# Shaping a nanobody against a Bacillus Atg14 domain-containing protein

A lysine stands on one helix of our target, with an aspartate about a turn away on either side. The target is an Atg14 domain-containing protein from Bacillus, possibly just one domain of it, and the binder is a 125-residue nanobody.

Target sequence: MIDVHCDSCSNPFYIRLQEQSHVKGVIETFFVCPHCGKRTTAAVTNHEVRKKIDELKTLRLEIGRADSEKEIDILRLKVDKLKAEIDEKMTDLKQRYGKR

Starting nanobody: EVQLVESGGGLVEAGGSLRLSCVASGLIELIDVMAWFRQVPGQEREFVSHIKWLNGSTYYADSVKGRFTISRDNAKNAMYLQMNELKPDDTAVYYCAASSNIVGIPIRPEEYSFWGQGTQVTVSS

In silico complex, binder last:
Amino acid sequence: MIDVHCDSCSNPFYIRLQEQSHVKGVIETFFVCPHCGKRTTAAVTNHEVRKKIDELKTLRLEIGRADSEKEIDILRLKVDKLKAEIDEKMTDLKQRYGKR
Amino acid sequence: EVQLVESGGGLVEAGGSLRLSCVASGLIELIDVMAWFRQVPGQEREFVSHIKWLNGSTYYADSVKGRFTISRDNAKNAMYLQMNELKPDDTAVYYCAASSNIVGIPIRPEEYSFWGQGTQVTVSS
């Protein structure tokens, strides 16, 4: 089991990820230090981001099945674009809904 | 498929330094996070550090924070671990690992799908 130290109280603990639903389908994934109660946000997603994550999984499977370099190159570009979109949107959501 | 190859392990005296390297090849577009783990025989693999591939965010196990530095070179598809102030307790096989997990904070071995063969680091007293 992985043992980490809380940034606030320095006590060791085991990370257990939890989820909290917010308005408009926003889901926060976080963990809490059991000693001092400090909450750390790991990620924040909404319906759009979760749909894009599903699309990314599909594209990655298609790369593994692709027959030609041209097809692989097209899929790589789609993957790169989608990852950048996901990162941008999750960063914005974390700033709006996340706690440090 | 993703292949990971570690290098840079060896024997070093306590207080010394080593730099580990990991080069990724194959379908590198599957990589969202790269990490170092270490293992002593008879124990589970222990998280050391990870770096998010897209934005460079890092996370360290408390036992190595301040002494080890993870870094990346995206042009070379390489990850590095600079290990300073080495202690006998740092003796282990060090593994490079990669994950397709764009969302979470992967710190457990089961969250990583791609693994290298490992490189031995031995710190003598």

That lysine is the target's Lys83. Numbering runs sequentially along each chain, without an antibody scheme. Every structure and every change in binding here is computed, and none is measured.

Mutations are always in the binder, mostly in its binding loops, CDR1 to CDR3. Each variant is compared with its parent, the best design so far. The starting design has no reliable pose, so we begin without contacts to consult.

## 1. Four neighbours in CDR1

We change Glu29 to Asp, Leu30 to Asp, Ile31 to Val and Asp32 to Glu. Is this variant expected to bind the target worse?

Prediction: Yes, worse.

The pose remains uncertain, so contacts cannot explain why. We keep the starting design.

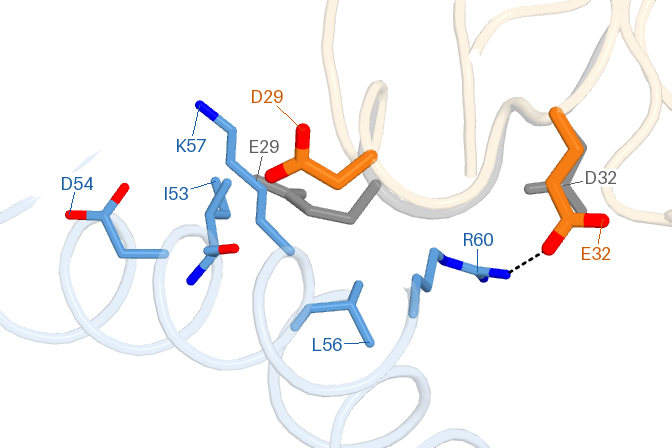
Glu29 to Asp and Asp32 to Glu near the target's Leu56, Lys57 and Arg60, with the parent laid onto the new pose, old side chains gray, new ones orange and target residues blue. Here and below, any dashes link polar atoms that lie close in one sampled model; the text goes by what most predictions agree on, which may be fewer bonds.

## 2. Across the three loops

Take Glu29 to Gln, Leu54 to Met, Tyr59 to His and Ile102 to Phe. Which label fits their predicted effect: beneficial, detrimental or neutral?

Prediction: Detrimental.

Again no dependable pose emerges to suggest a cause, and the parent stays.

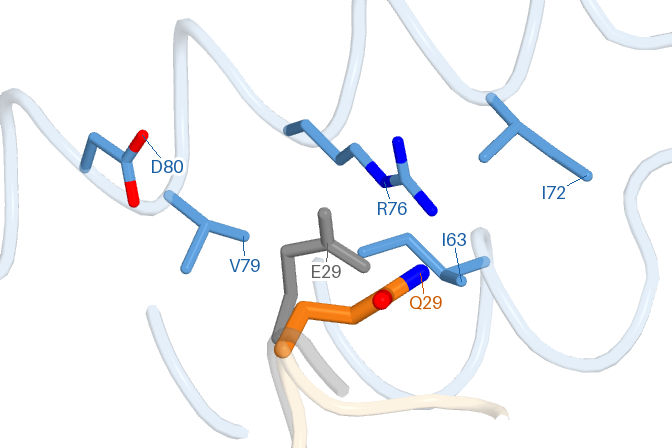
Glu29 to Gln near the target's Ile63, Arg76 and Asp80.

## 3. Positions 30 and 100

True or false: Leu30 to Phe in CDR1, with Ser100 to Lys in CDR3, is predicted to cost some binding.

Prediction: True, binding is lost.

With the complex still unsettled, we cannot blame either the ring or the charge. Both are dropped.

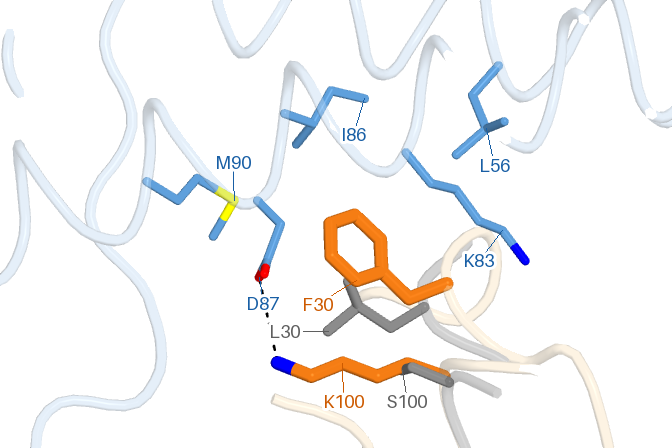
Leu30 to Phe and Ser100 to Lys, with the parent laid onto the new pose and the target's Leu56, Lys83 and Asp87 shown.

## 4. Positions 30 and 106

Could you say whether Leu30 to Gln, with Pro106 to Thr in CDR3, is favourable for modelled binding?

Prediction: Yes, favourable.

A credible pose appears. Gln30 rests against the target's Arg60, while Thr106 finds no lasting partner. Replacing proline frees a backbone NH and may let the loop rearrange, though either mutation could be responsible. Both carry forward.

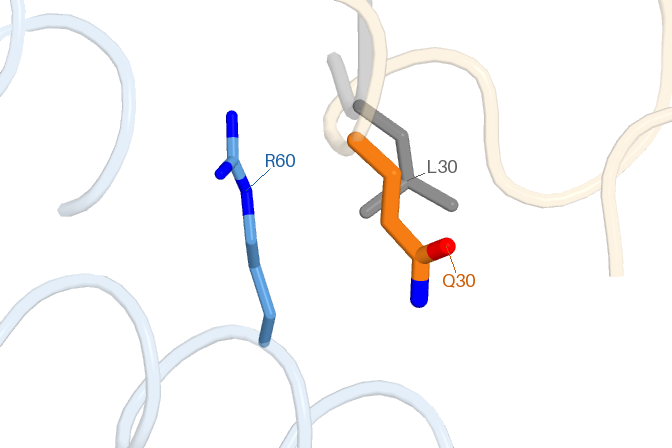
Leu30 to Gln beside the target's Arg60.

## 5. Positions 55 and 107

Asn55 in CDR2 hydrogen-bonds to the target's Asp87, and Ile107 in CDR3 lies against its Asp3. Is the binder improved by Asn55 to Ser and Ile107 to Val?

Prediction: It appears not; binding worsens greatly.

The pose becomes unreliable. Both side chains are shorter and may fail to reach their partners. We keep the parent.

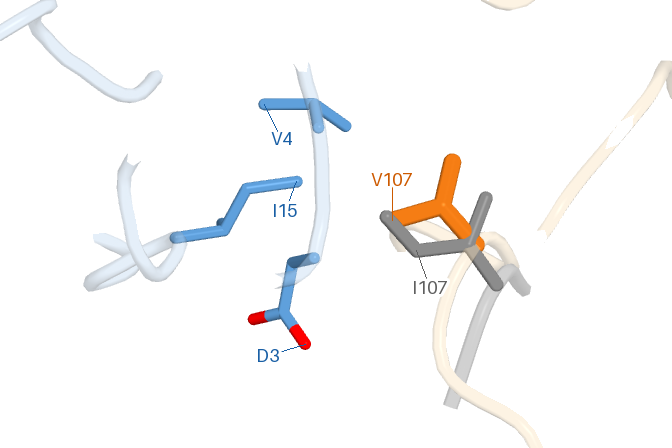
Ile107 to Val near the target's Asp3, Val4 and Ile15.

## 6. Positions 54 and 104

Leu54 in CDR2 contacts the target's Lys83 and Asp87; Gly104 in CDR3 only grazes its Ala43. Might Leu54 to Ile and Gly104 to Tyr make a weaker binder in the model?

Prediction: Not weaker; much stronger, in fact.

Ile54 keeps the same partners, and Tyr104 reaches the target's Leu17. The binder's Lys52 gains a salt bridge to target Asp87, and its Ile102 meets target Leu56 and Lys83, although Gln30 and Asp62 lose contacts. A ring plausibly covers nonpolar surface that glycine leaves bare, but the pair shares the credit. This becomes the parent.

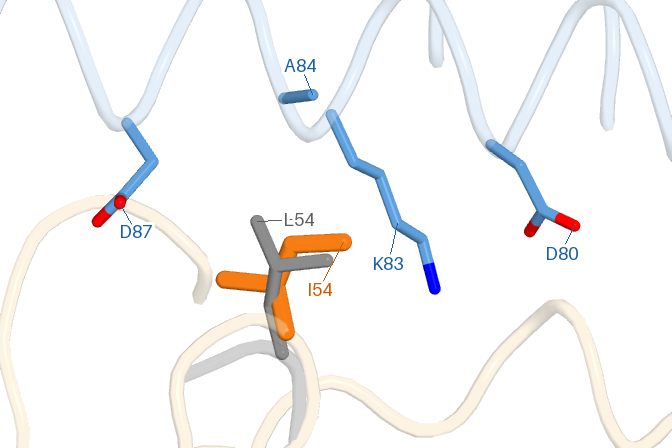
Leu54 to Ile among the target's Asp80, Lys83, Ala84 and Asp87.

## 7. Positions 27 and 29

In CDR1, Leu27 brushes the target's Ile63 and Arg76. Glu29 forms a salt bridge with that arginine, leans on Ile63, and hydrogen-bonds through its backbone to the target's Arg60 and Lys83. Are Leu27 to Phe and Glu29 to Ser expected to worsen binding?

Prediction: Yes, by a wide margin.

No trustworthy pose survives. Serine cannot supply the negative charge this basic patch probably favours. Neither mutation is kept.

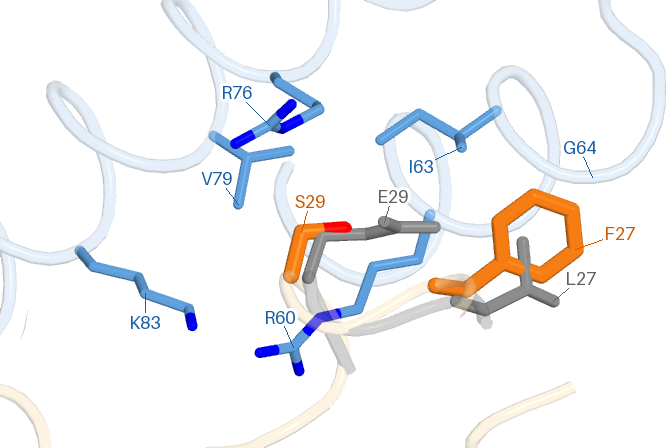
Glu29 to Ser and Leu27 to Phe near the target's Arg60, Ile63 and Arg76.

## 8. Positions 27 and 107

Now pair Leu27 to Phe with Ile107 to Arg, replacing the side chain that touches the target's Asp3. Is the predicted effect beneficial, detrimental or neutral?

Prediction: Detrimental.

Phe27 settles against the target's Ile63, and Arg107 contacts its Val4 and forms a salt bridge with its Asp7. However, the binder's Asp62 also approaches Asp7, Gly26 loses a hydrogen bond to target Arg76, and Ile102 leaves target Ile53. These costs may outweigh the gains. The parent stays.

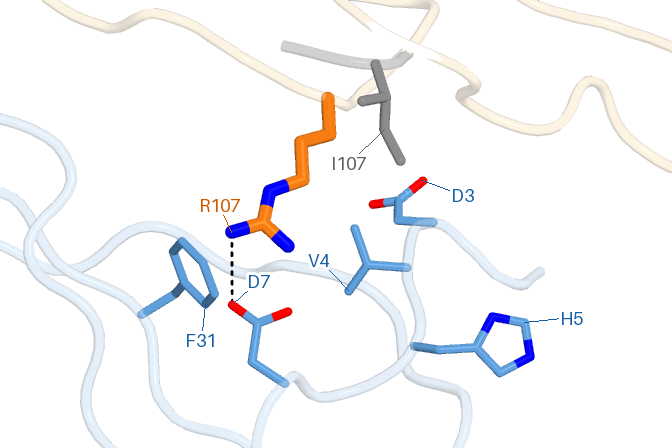
Ile107 to Arg near the target's Asp3, Val4 and Asp7.

## 9. Positions 31, 54, 102 and 107

Ile31's backbone hydrogen-bonds to the target's Lys83, Ile54 touches its Lys83 and Asp87, and Ile107 its Asp3. Ile102 nestles among the target's Ile53, Leu56, Lys83 and Ile86. True or false: Ile31 to Glu, Ile54 to Met, Ile102 to Tyr and Ile107 to Val should cost predicted binding.

Prediction: True, a great deal is lost.

The binder can no longer be placed reliably. Tyrosine may crowd the space between the helices, but there are three other suspects. All are discarded.

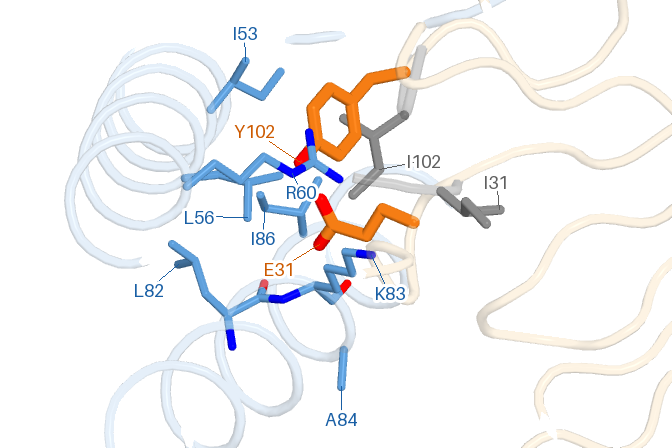
Ile102 to Tyr and Ile31 to Glu, laid onto the parent's pose near the target's Ile53, Leu56, Lys83 and Ile86.

## 10. Positions 29 and 55

Glu29 pairs with the target's Arg76, and Asn55 with its Asp87. Would you call Glu29 to Ser with Asn55 to Tyr favourable for computed binding?

Prediction: No, strongly unfavourable.

The pose is lost, as in the other Ser29 variant. That points toward the missing charge, although tyrosine's bulk could contribute. We keep the parent.

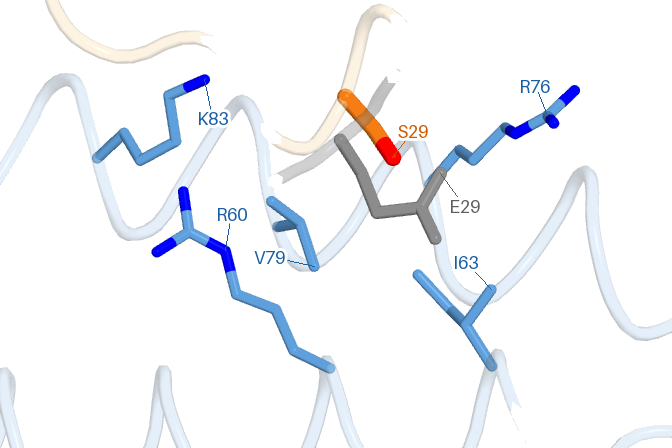
Glu29 to Ser near the target's Arg60, Arg76 and Lys83.

## 11. Positions 29 and 55 again

Starting from those same contacts, is the binder improved by Glu29 to Asp and Asn55 to Gly?

Prediction: It appears not; little changes.

Asp29 preserves all of glutamate's interactions, while Gly55 barely reaches the target's Asp87. The binder's Asp62 gains a hydrogen bond to target His5. Charge seems to matter more than length at 29, and the Asn55 hydrogen bond looks dispensable here. The parent stays.

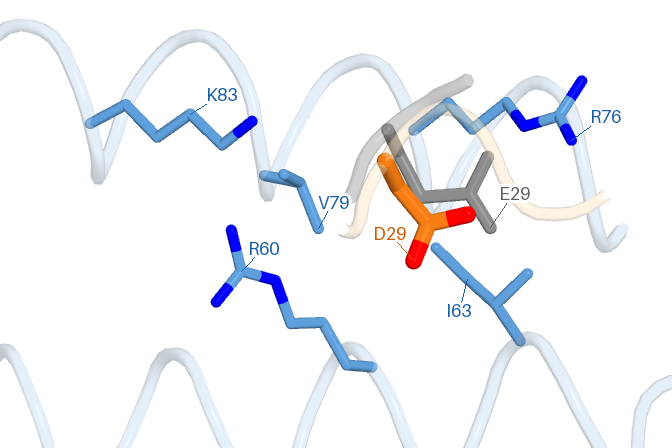
Glu29 to Asp near the target's Arg60, Ile63, Arg76 and Lys83.

## 12. Positions 102 and 103

Ile102 sits between the target's helices, and Val103 touches its Met90. I wonder whether Ile102 to Tyr with Val103 to Gly makes a weaker predicted binder.

Prediction: Yes, far weaker.

Like the other Tyr102 variant, this one has no dependable pose. The ring may fit poorly, while glycine removes a nonpolar contact and may loosen the loop. Both are dropped.

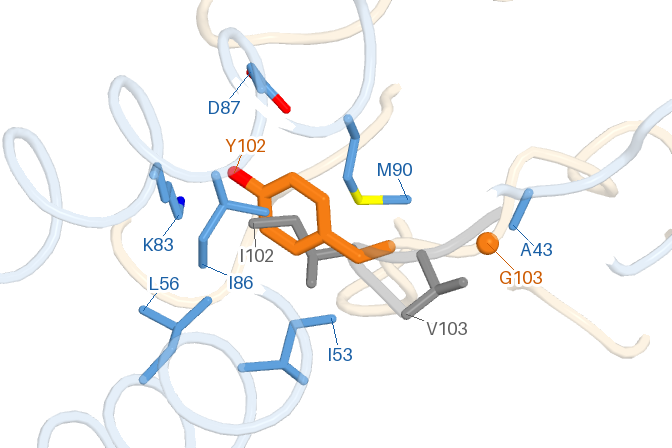
Ile102 to Tyr and Val103 to Gly near the target's Ile53, Leu56, Ile86 and Met90.

## 13. Positions 52, 103 and 110

Lys52 in CDR2 pairs with the target's Asp87. In CDR3, Val103 touches its Met90 and Glu110 has no steady partner. Do we expect worse binding from Lys52 to Arg, Val103 to Tyr and Glu110 to Arg?

Prediction: No, better.

Arg52 keeps the salt bridge, Tyr103 lies on the target's Ala42 and Ala43, and Arg110 grazes its Ile15. Ile102 trades target Leu56 and Lys83 for Met90, and Tyr104 leaves target Leu17. Small alanines may leave room for a ring, though no mutation is tested alone. All three carry forward.

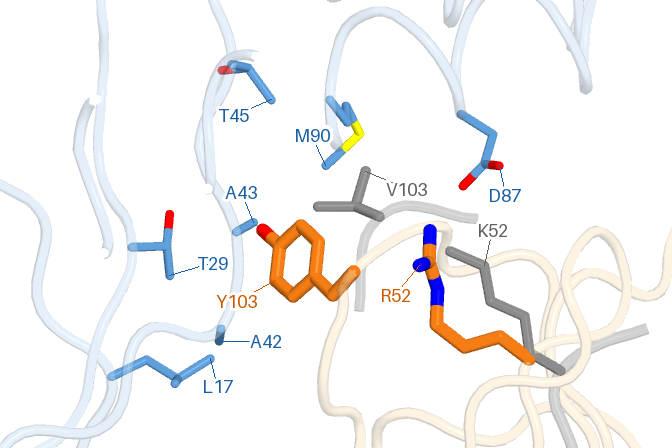
Val103 to Tyr and Lys52 to Arg near the target's Ala42, Ala43, Asp87 and Met90.

## 14. Positions 59, 100 and 107

Tyr59 in CDR2 hydrogen-bonds to the target's Asp7, Ser100 brushes its Arg60, and Ile107 now contacts its Val4, Ile15 and Phe31. Choose a predicted label for Tyr59 to Asp, Ser100 to Asn and Ile107 to Val: beneficial, detrimental or neutral.

Prediction: Severely detrimental.

Asp59 has no steady partner, Asn100 still only brushes the arginine, and Val107 retains just the target's Val4. Valine may underfill this nonpolar patch; every variant carrying it so far has fared much worse, though always with other mutations. The parent stays.

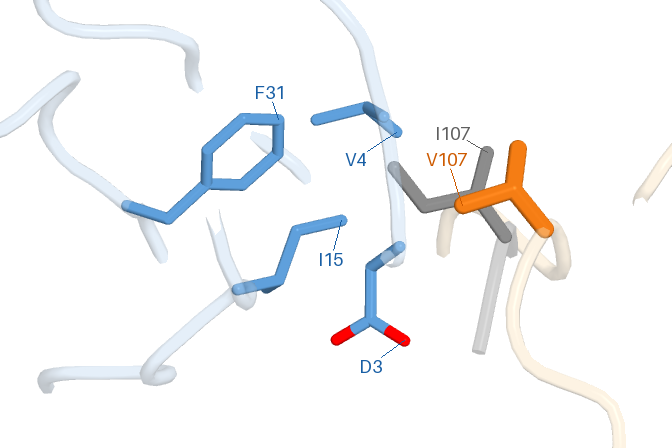
Ile107 to Val near the target's Val4, Ile15 and Phe31.

## 15. Positions 59, 100, 104 and 108

Tyr104 lies along the target's Thr41 to Val44 and against its Met90 and Lys94, hydrogen-bonding to the backbone of Ala42, Val44 and Met90. Arg108 in CDR3 contacts the target's Ile15 and Leu17. True or false: Tyr104 to Phe and Arg108 to Pro, added to Tyr59 to Asp and Ser100 to Asn, cost predicted binding.

Prediction: False; the variant gains binding.

The pose shifts. Phe104 rests on the target's Leu17 and Ala42, Pro108 skims its Ile15 and Leu17, and Ile102 regains its Leu56 and Lys83. Asp59 and Asn100 again touch little, which strengthens the suspicion of Val107. With hydrogen bonds lost, the contacts do not fully explain the gain; better nonpolar fit is one possibility. All four carry forward.

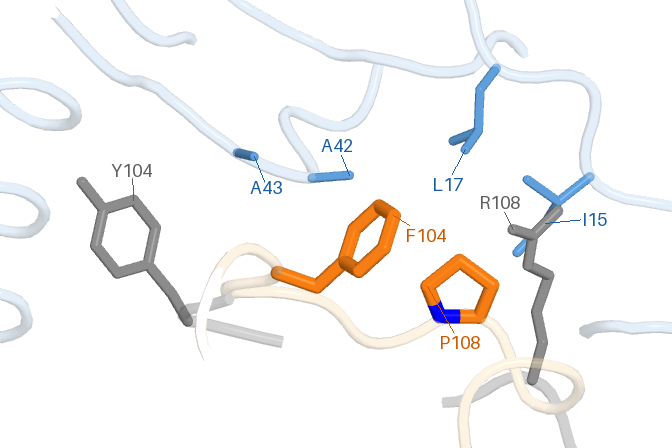
Tyr104 to Phe and Arg108 to Pro near the target's Ile15, Leu17 and Ala42, with the parent laid onto the new pose.

## 16. Positions 110 and 113

In CDR3, Arg110 lightly touches the target's Met1 and Asp3, and Ser113 makes no lasting contact. Could you say whether Arg110 to Glu with Ser113 to Ala favours modelled binding?

Prediction: No, it is unfavourable.

Glu110 grazes the target's Met1 and Ile2, and Ala113 stays clear. These contacts explain little, though a negative charge may be unwelcome near the target's Asp3. We keep the parent.

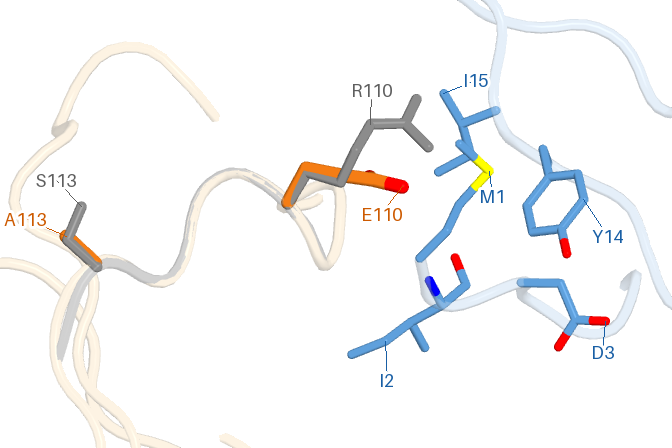
Arg110 to Glu and Ser113 to Ala near the target's Met1, Ile2 and Asp3.

## 17. Positions 52, 54 and 106

Arg52 pairs with the target's Asp87, and Ile54 contacts its Asp80, Lys83 and Ala84. Thr106 touches the target's Phe31 and Thr40 and bonds backbone to backbone with its Ala42. Is the binder improved by Arg52 to His, Ile54 to His and Thr106 to Val?

Prediction: It appears not; binding worsens sharply.

Val106 keeps threonine's contacts, but His54 loses the target's Asp80 and His52 has no steady partner. Histidine is short and mostly uncharged, so the missing salt bridge is a likely cause. The parent stays.

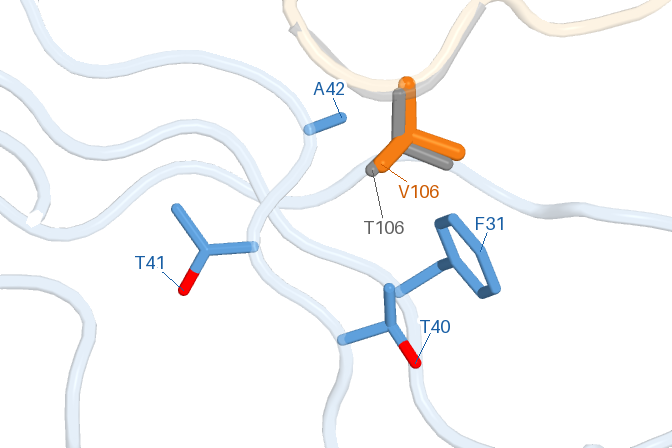
Thr106 to Val near the target's Phe31, Thr40 and Ala42.

## 18. Positions 31 and 104

Ile31's backbone bonds to the target's Lys83, and Phe104 covers its Leu17 and Ala42. Might Ile31 to Leu with Phe104 to Asn make a weaker predicted binder?

Prediction: Yes, much weaker.

Leu31 keeps the backbone bond, but Asn104 holds no steady contact, and Tyr103 loses a hydrogen bond to the target's Thr29. A small polar amide is probably a poor substitute for the ring. Neither mutation is kept.

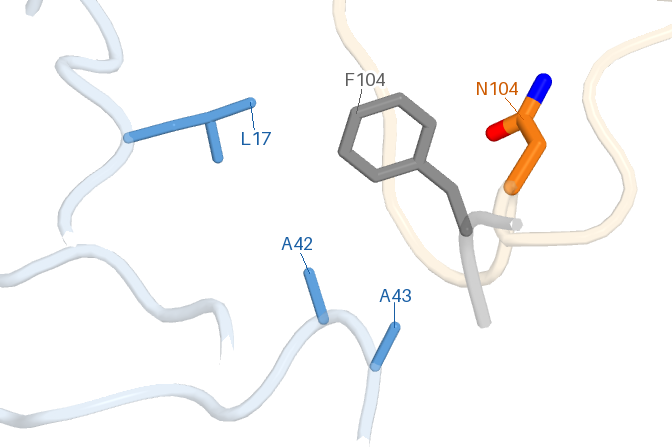
Phe104 to Asn near the target's Leu17, Ala42 and Ala43.

## What does this target want?

The best design is variant 15, which combines the mutations kept from variants 4, 6, 13 and 15. It has a confident modelled interface and is predicted to bind far better than the start.

Final nanobody: EVQLVESGGGLVEAGGSLRLSCVASGLIEQIDVMAWFRQVPGQEREFVSHIRWINGSTDYADSVKGRFTISRDNAKNAMYLQMNELKPDDTAVYYCAASNNIYFITIPPREYSFWGQGTQVTVSS

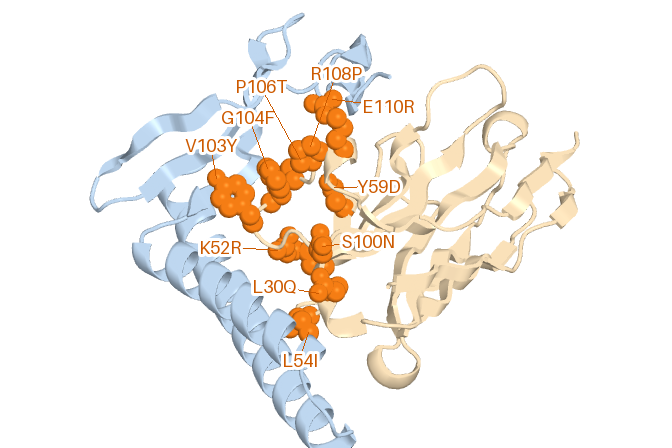
The whole final complex, with the target pale blue, the binder pale orange and side chains that differ from the start as orange spheres.

On the helices, the predictions favour matched charges: an acid at binder position 29 for the target's Arg76, Asp32 for its Arg60 and Lys83, and arginine or lysine at 52 for its Asp87. Aliphatic side chains complete the fit, with the binder's Ile54 against target Asp80, Lys83 and Ala84, Ile102 among target Ile53, Leu56, Lys83 and Ile86, and Ile105 against target Met90 and Lys94.

On the strands, they favour rings: the binder's Tyr103 by target Thr29 and Ala43, and Phe104 over target Leu17 and Ala42. Binder residues 105 and 106 hydrogen-bond backbone to backbone with that Ala42, so position 106 plausibly needs something other than proline.

The predictions argue against serine at binder position 29, histidine at 52, tyrosine at 102, asparagine at 104 and valine at 107. Each arrives alongside other mutations, so these warnings remain inferences.